Replacements in an antibody Fv against a DUF2582 protein

The target is the winged helix-turn-helix protein DUF2582 from Fusobacteriota, possibly a single domain of it: MKYSFEMIGNNAGIIWKTLADKPKQSIVELEKETKLKRDEILLALGWLIKEDKLTYEKIGRGIKFYLK

The starting Fv, with VH and VL each numbered sequentially, is: VH: QVQLVQSGGEVKKPGASVKVSCKASGYTSTGDLISWVRQAPGQGLEWMGWIYPAKGLTKYAQKVQGRVSMTIDTHTSTANMELRSLRSDDTAVYYCAKESLRPFFPSEELGEMVWGQGTTVTVSS VL: DVVMTQSPLSLPVTLGQPASISCRSSQSLNPRNGFAVLSWFQQRPGQSPRRLIYKVSNRASGVPDRFSGSGSGTDFTLKISRVEAEDVGVYYCMQTLFSPNTFGGGTKVEIK

Predicted starting complex, target first:
């Protein structure tokens, strides 16, 4: 399997640190900042949502993610 | 149970480069951050940067930006920090430290923090 | 960068008496998610640093209960309720909420 529990958790940690520095990020912006692939980012965001660490809002036509 | 063992001390001249290695033993995770911290004689701790091994993503402190390279060989579980164009004020003990990135356990900090023993780098004419 | 300012720089204490070390950050470390990422480290003479306190007030494993941390926002404190001989060393606060990670300048604790 391409995605292990450990890898998803570590990627979630890196997304968390990135959003601490730059709070309003789309998936495209997170791809640029972290070099993670889109599917890796989506899994990491799911992890952070499950841990109640993340929220999002619609800004213009896109969705931006914030730390809670 | 994780241990970080660093390479031995070095004496260098100004303008040279130094490469400090940091080998993890025991249980290791390929996704943990490796941070580098230095301490000049009689001074406090100064963060130099970190590397996220899974993607080779690095962040460097502004003071050393442009002169430092952090890499990892995942086959040998060895992180390397190279500092180029050495100056006398780069004389310090250099530490590696390993942090866990897993926020799954919110009662824990984002990293378990394990430190290497330190590597003394002396830059003198 | 977030500047971490410690006081005092030197803290001579009488054995058995309390000690208190202050750390102030240039930006609030009080995140919206309740996840404060301020740590305290002890560095004994000739040794690598070790973590005493994480997330402001949590003692790391094996750290005696005479060490306690408190604070919020920009102001944080490490207390030693009764200083023992093995507590000699330099103490650092560190924030990891913002990149780059930054340390305070250190507080040297000595027995007078």
């Amino acid at each position: 399997m391409k995605y292990s529990f450990e890898m998803i958790g570590n990627n979630a940690g890196i997304i968390w640190k990135t959003l601490a520095d730059k709070p309003k990020q789309s998936i495209v912006e997170l791809e640029k900042e972290t070099k993670l692939k889109r599917d890796e980012i989506l899994l990491a965001l799911g992890w952070l949502i499950k841990e109640d660490k993340l929220t999002y809002e619609k800004i213009g036509r896109g969705i931006k993610f914030y730390l809670k | 149970q994780v241990q970080l063992v660093q390479s031995g001390g070095e004496v260098k001249k100004p303008g040279a480069s130094v490469k400090v290695s940091c080998k993890a033993s025991g249980y290791t995770s390929t996704g943990d951050l490796i941070s580098w911290v230095r301490q000049a004689p009689g001074q406090g701790l100064e963060w130099m940067g970190w590397i996220y091994p899974a993607k080779g993503l690095t962040k460097y402190a502004q003071k050393v930006q442009g002169r430092v390279s952090m890499t990892i060989d995942t086959h040998t579980s060895t992180a390397n920090m190279e500092l180029r164009s050495l100056r006398s004020d780069d004389t310090a003990v250099y530490y590696c430290a390993k942090e866990s990135l897993r926020p799954f356990f919110p009662s824990e900090e984002l990293g378990e923090m394990v430190w290497g023993q330190g590597t003394t780098v002396t830059v003198s004419s | 960068d977030v500047v971490m300012t410690q006081s005092p720089l030197s803290l001579p204490v009488t054995l058995g008496q309390p000690a208190s070390i202050s750390c102030r950050s240039s930006q609030s470390l009080n995140p919206r998610n309740g996840f404060a990422v301020l740590s305290w480290f002890q560095q004994r003479p000739g040794q690598s640093p070790r973590r005493l306190i994480y997330k402001v007030s949590n003692r790391a494993s094996g750290v005696p209960d005479r060490f306690s941390g408190s604070g919020s926002g920009t102001d944080f404190t490490l207390k030693i309720s009764r200083v023992e001989a093995e507590d000699v060393g330099v103490y650092y606060c560190m924030q990891t909420l913002f990149s780059p990670n930054t340390f305070g300048g250190g507080t040297k604790v000595e027995i007078k």

Every structure and binding outcome here is a computational prediction rather than a measurement.

VL P31, in CDR-L1, has no lasting contact with the target. Does VL P31Q sacrifice predicted binding strength? Yes, a great deal of it. The mutant cannot be placed on the target with confidence. No lost contact explains this, though the rigid proline may hold its loop in shape.

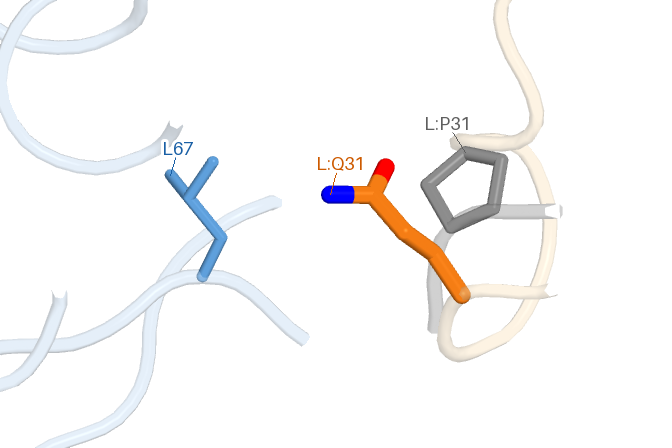
VL P31Q near target L67, with the old side chain gray, the new one orange and target residues blue. Throughout, dashed lines are the polar contacts of just the one model drawn; the discussion ignores those that don't recur across predictions.

VH D32, in CDR-H1, grazes target N10. Assume VH D32Q were introduced. Is binding predicted to drop? No, it is predicted to stay about level. Glutamine grazes N10 too, so the negative charge seems dispensable. The starting design remains the incumbent, the best so far.

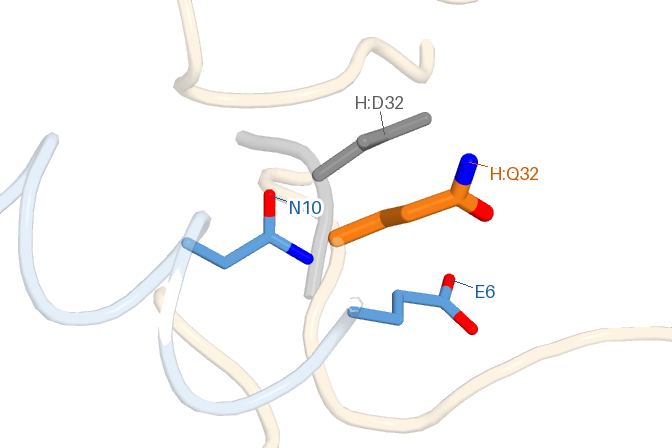
VH D32Q near target E6 and N10.

VH F104, in CDR-H3, just reaches target E51. Should I expect VH F104I to leave binding intact, or change it? Expect a change for the worse. The mutant has no reliable binding pose. So faint an original contact explains little, but branched isoleucine may fill the space less well than a flat ring.

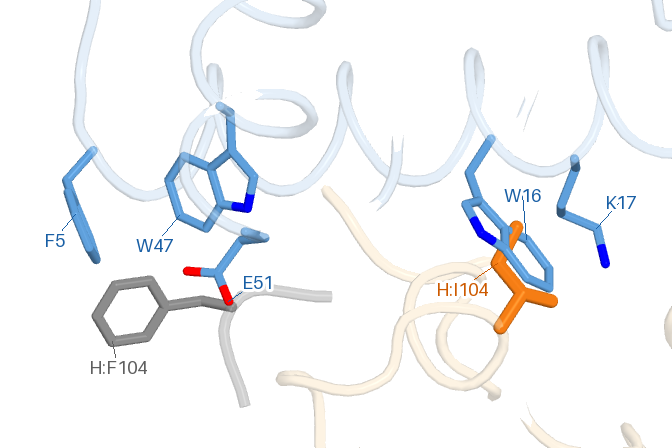
VH F104I laid onto the earlier pose, with target W16, W47 and E51.

Return to VH D32 and its light contact with target N10. What happens to binding in the VH D32L mutant? It likely goes down, and the pose becomes uncertain. Since glutamine is tolerated and leucine is not, the position probably prefers a polar side chain.

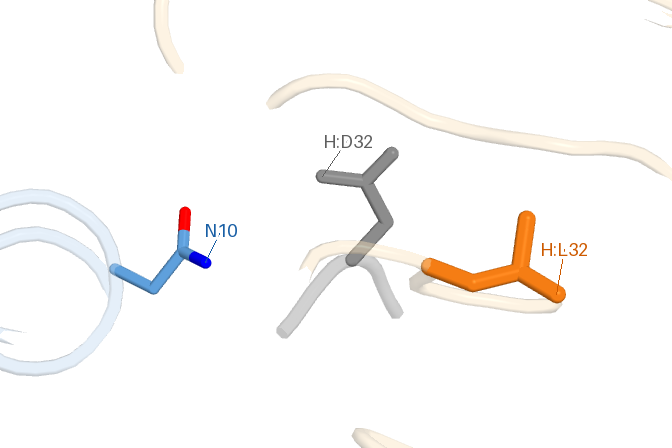
VH D32L laid onto the earlier pose, with target N10.

VH P103, in CDR-H3, rests against target A12 and G13. Can you tell me whether VH P103R damages the interface? Yes, binding likely suffers, and no dependable pose emerges. These small target residues form a shallow patch of helix, where a long, charged arginine may be hard to accommodate.

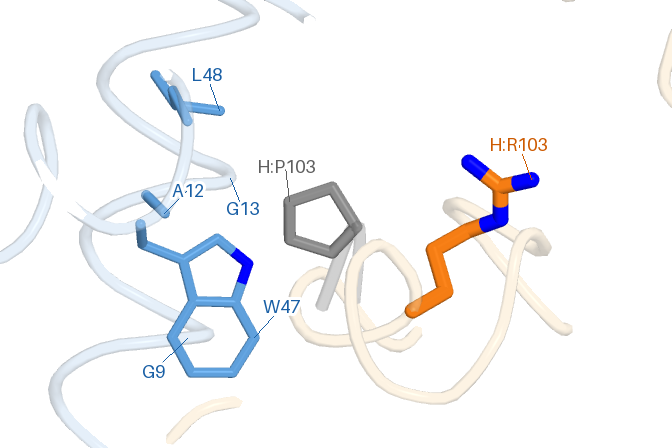
VH P103R laid onto the earlier pose, with target A12, G13 and W47.

VL N101, in CDR-L3, brushes target K17. Does VL N101R sacrifice predicted binding strength? Yes, the loss is large, and the mutant's placement is unsettled. Arginine would bring bulk and positive charge close to a lysine, and either could be responsible.

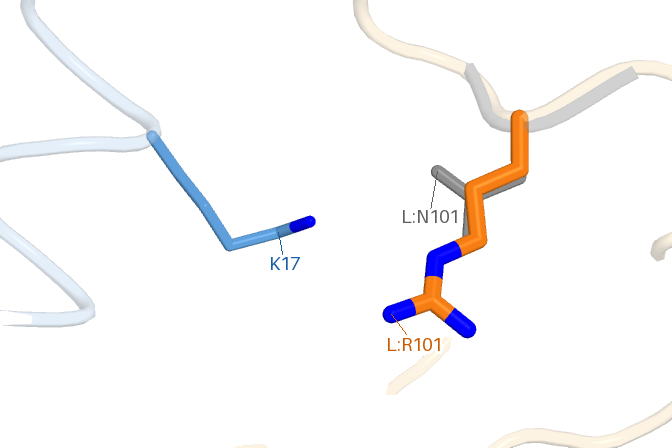
VL N101R laid onto the earlier pose, with target K17.

VH A54, in CDR-H2, makes no consistent target contact. Assume VH A54Y were introduced. Is binding predicted to drop? No, it is predicted to rise. The tyrosine lies against target M7, L36 and E40 and hydrogen bonds to E40. It probably helps by covering nonpolar surface beyond alanine's reach while offering a hydroxyl to the acid. This mutant becomes the incumbent.

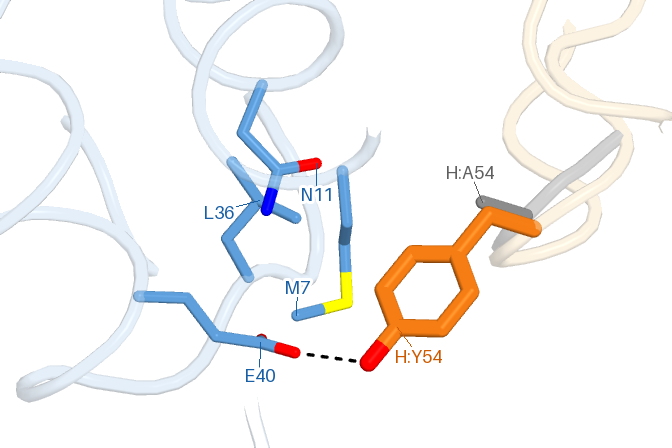
VH A54Y with target M7, L36 and E40.

In the same loop, VH Y52 sits against target N10 and I14 and hydrogen bonds to N11. Should I expect VH Y52H to leave binding intact, or change it? Expect a large change for the worse. No trustworthy pose remains. The shorter, more polar histidine probably cannot both cover I14 and reach N11.

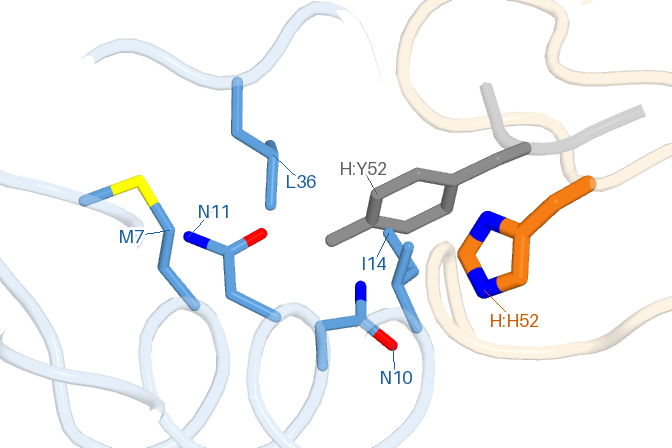
VH Y52H with target N10, N11 and I14.

VL S99, in CDR-L3, hydrogen bonds to target D21 through both backbone and side chain. What happens to binding in the VL S99Y mutant? It likely goes down. Tyrosine leans on target K17 instead, and the bonds to D21 disappear. Elsewhere, VH R102 gains contact with target W47 while VH L101 loses target N10. The ring seems too large to hold a hydroxyl where D21 can use it, and the new contacts apparently do not compensate.

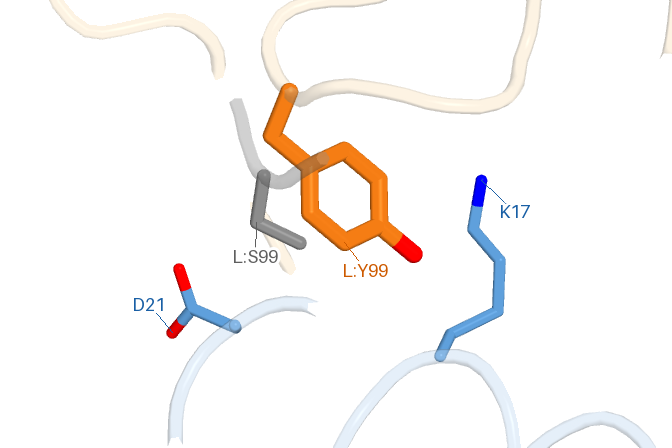
VL S99Y with target K17 and D21.

VL F35, in CDR-L1, makes glancing contact with target K53. Can you tell me whether VL F35Y damages the interface? No, binding likely holds. Tyrosine meets K53 just as lightly, and its hydroxyl finds no evident target partner. The incumbent stays.

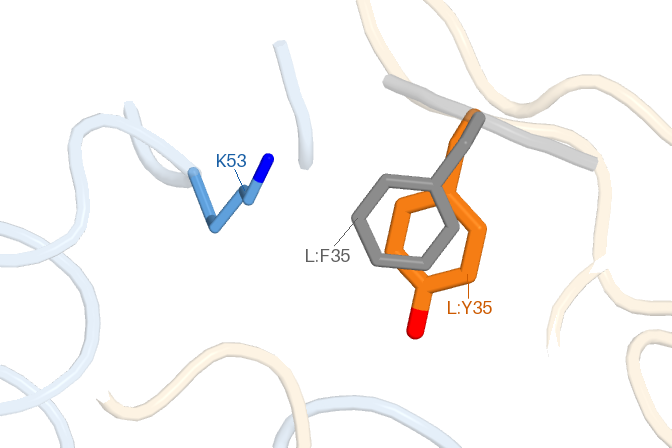
VL F35Y near target K53.

The incumbent still has VL S99, hydrogen bonded to target D21. Does VL S99T sacrifice predicted binding strength? No, predicted strength improves. Threonine keeps the backbone and side-chain bonds to D21, so the contacts alone do not explain the gain. Unlike tyrosine, it holds its hydroxyl close to the backbone, and its branching may steady that geometry. The replacement joins VH A54Y in the incumbent.

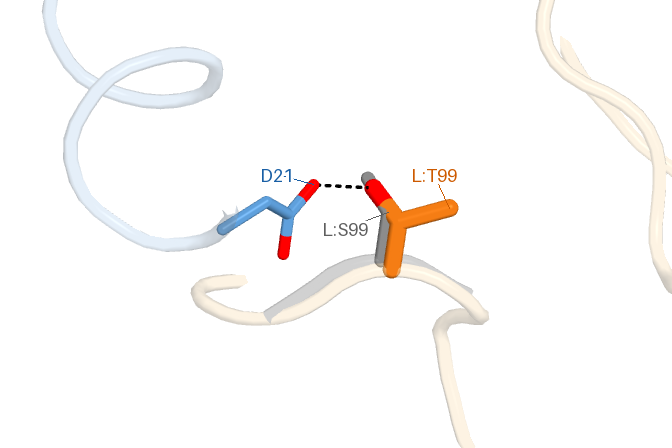
VL S99T with target D21.

VL T96, in CDR-L3, hydrogen bonds to target K17 through its backbone. Assume VL T96W were introduced. Is binding predicted to drop? No, it is predicted to stay about level. Tryptophan keeps that bond and adds contact with target W16 and K17, while VH P103 also meets W16. The extra contact brings no clear benefit, perhaps because fitting the ring has a cost, and threonine is retained.

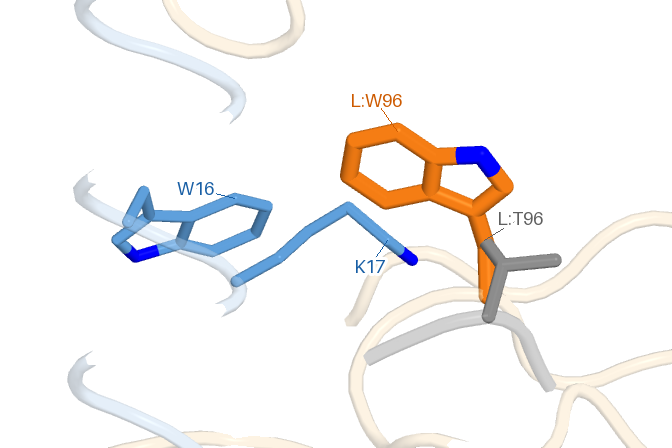
VL T96W with target W16 and K17.

VH K55, in CDR-H2, lies along target L36 and forms a salt bridge with E40. Should I expect VH K55N to leave binding intact, or change it? Expect a change for the better. Asparagine gives up both contacts and hydrogen bonds to the backbone of target T34 and K35. A short amide may anchor there at less cost than a flexible lysine pays for its salt bridge, particularly with VH Y54 already engaging L36 and E40. The incumbent now carries VH A54Y, VH K55N and VL S99T.

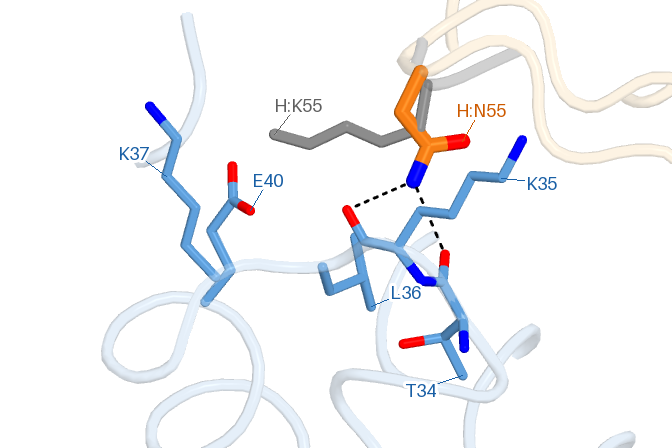
VH K55N with target T34, K35, L36 and E40.

VL F98, in CDR-L3, rests on target A20. What happens to binding in the VL F98Y mutant? It likely stays put. Tyrosine rests on A20 as well, suggesting that the shared ring does the work. Phenylalanine stays.

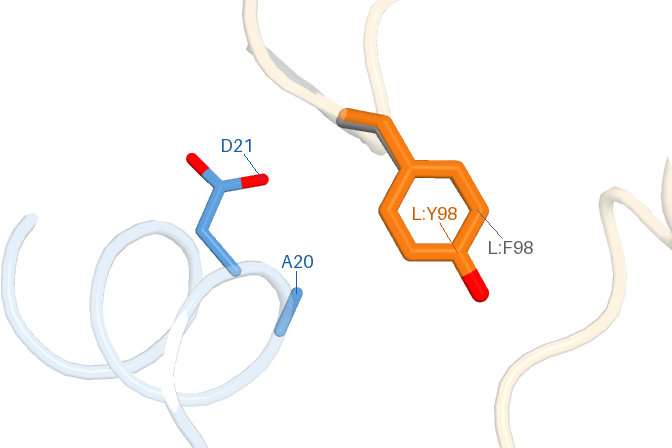
VL F98Y with target A20 and D21.

VL R32, in CDR-L1, lies against target Y66 and K68. Can you tell me whether VL R32K damages the interface? No, binding likely holds. Lysine loses Y66 and only skims K68, so this side chain's contacts probably contribute little. The incumbent keeps arginine.

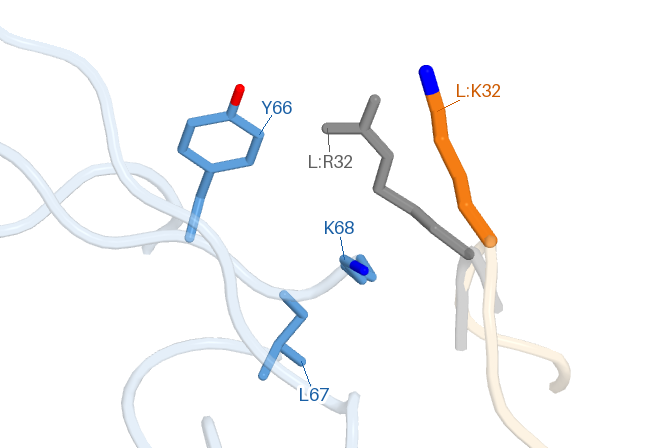
VL R32K with target Y66 and K68.

In the present incumbent, VH P103 no longer has a persistent target contact. Does VH P103I sacrifice predicted binding strength? No, it is about the same. Isoleucine makes no lasting contact either, and it is not adopted. The earlier loss with arginine may therefore reflect length or charge more than a need for proline, although the two mutants have different backgrounds.

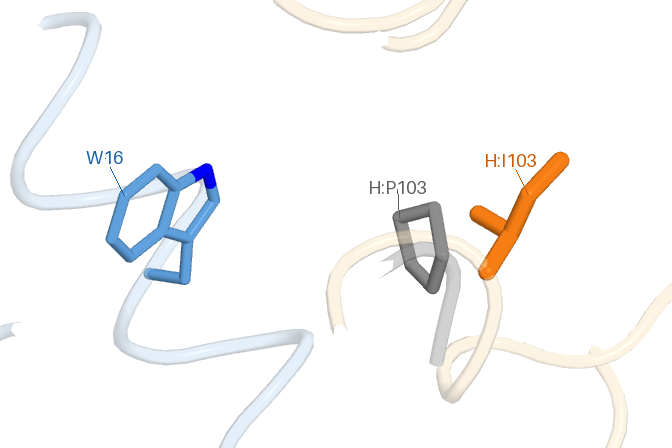
VH P103I near target W16.

VH L101, in CDR-H3, covers target N10, G13 and I14. Assume VH L101I were introduced. Is binding predicted to drop? No, it is predicted to stay about level. Isoleucine keeps those contacts and reaches target K17, while the backbone of VL N33 gains a hydrogen bond to target K53. Either aliphatic shape seems to suit this patch, and leucine is kept.

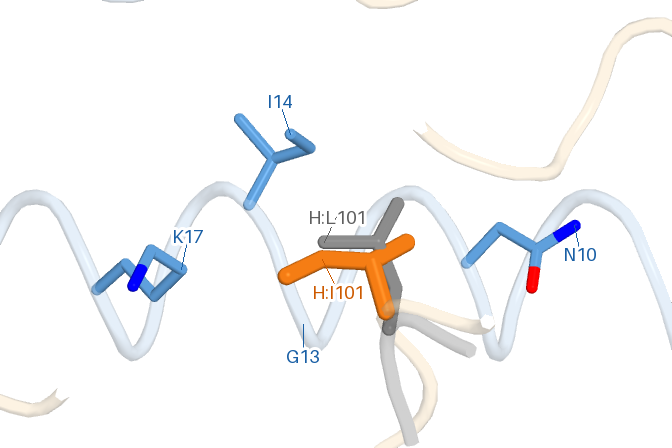
VH L101I with target N10, G13, I14 and K17.

The best design overall carries VH A54Y, VH K55N and VL S99T. It is predicted to bind far better than the start, with a confidently modelled interface: VH: QVQLVQSGGEVKKPGASVKVSCKASGYTSTGDLISWVRQAPGQGLEWMGWIYPYNGLTKYAQKVQGRVSMTIDTHTSTANMELRSLRSDDTAVYYCAKESLRPFFPSEELGEMVWGQGTTVTVSS VL: DVVMTQSPLSLPVTLGQPASISCRSSQSLNPRNGFAVLSWFQQRPGQSPRRLIYKVSNRASGVPDRFSGSGSGTDFTLKISRVEAEDVGVYYCMQTLFTPNTFGGGTKVEIK

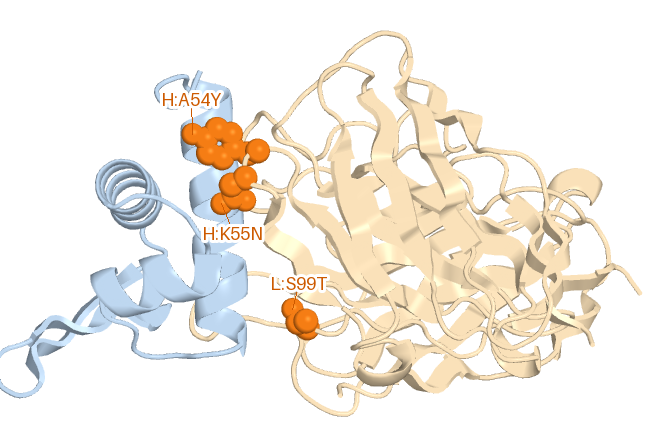
The final complex, with the target pale blue, the binder pale orange and the side chains that differ from the start as orange spheres.

The predictions favor a binder that covers the target helix from N10 to K17 with aromatic and aliphatic side chains. VH Y52 appears especially important, combining contact with target I14 and a hydrogen bond to N11. VH W50 and L57 also meet I14, though neither is tested, and leucine or isoleucine serves at VH 101. In the final model, VH F104 and VL P31 both lie against target W16, which may help explain why replacing them is unfavorable.

Around this core, the predicted gains come from side chains that can hydrogen bond at a suitable reach: tyrosine at VH 54 for target M7, L36 and E40, asparagine at VH 55 for the backbone of target T34 and K35, and threonine at VL 99 for target D21. A polar residue is favored at VH 32, while VL 35 and VL 98 accept either phenylalanine or tyrosine.

The predictions disfavor arginine at VH 103 or VL 101, leucine at VH 32, a bulky ring at VL 99, and the replacements VH Y52H, VH F104I and VL P31Q. Added contact alone does not ensure better predicted binding, and a residue that seems to touch little may still be worth keeping.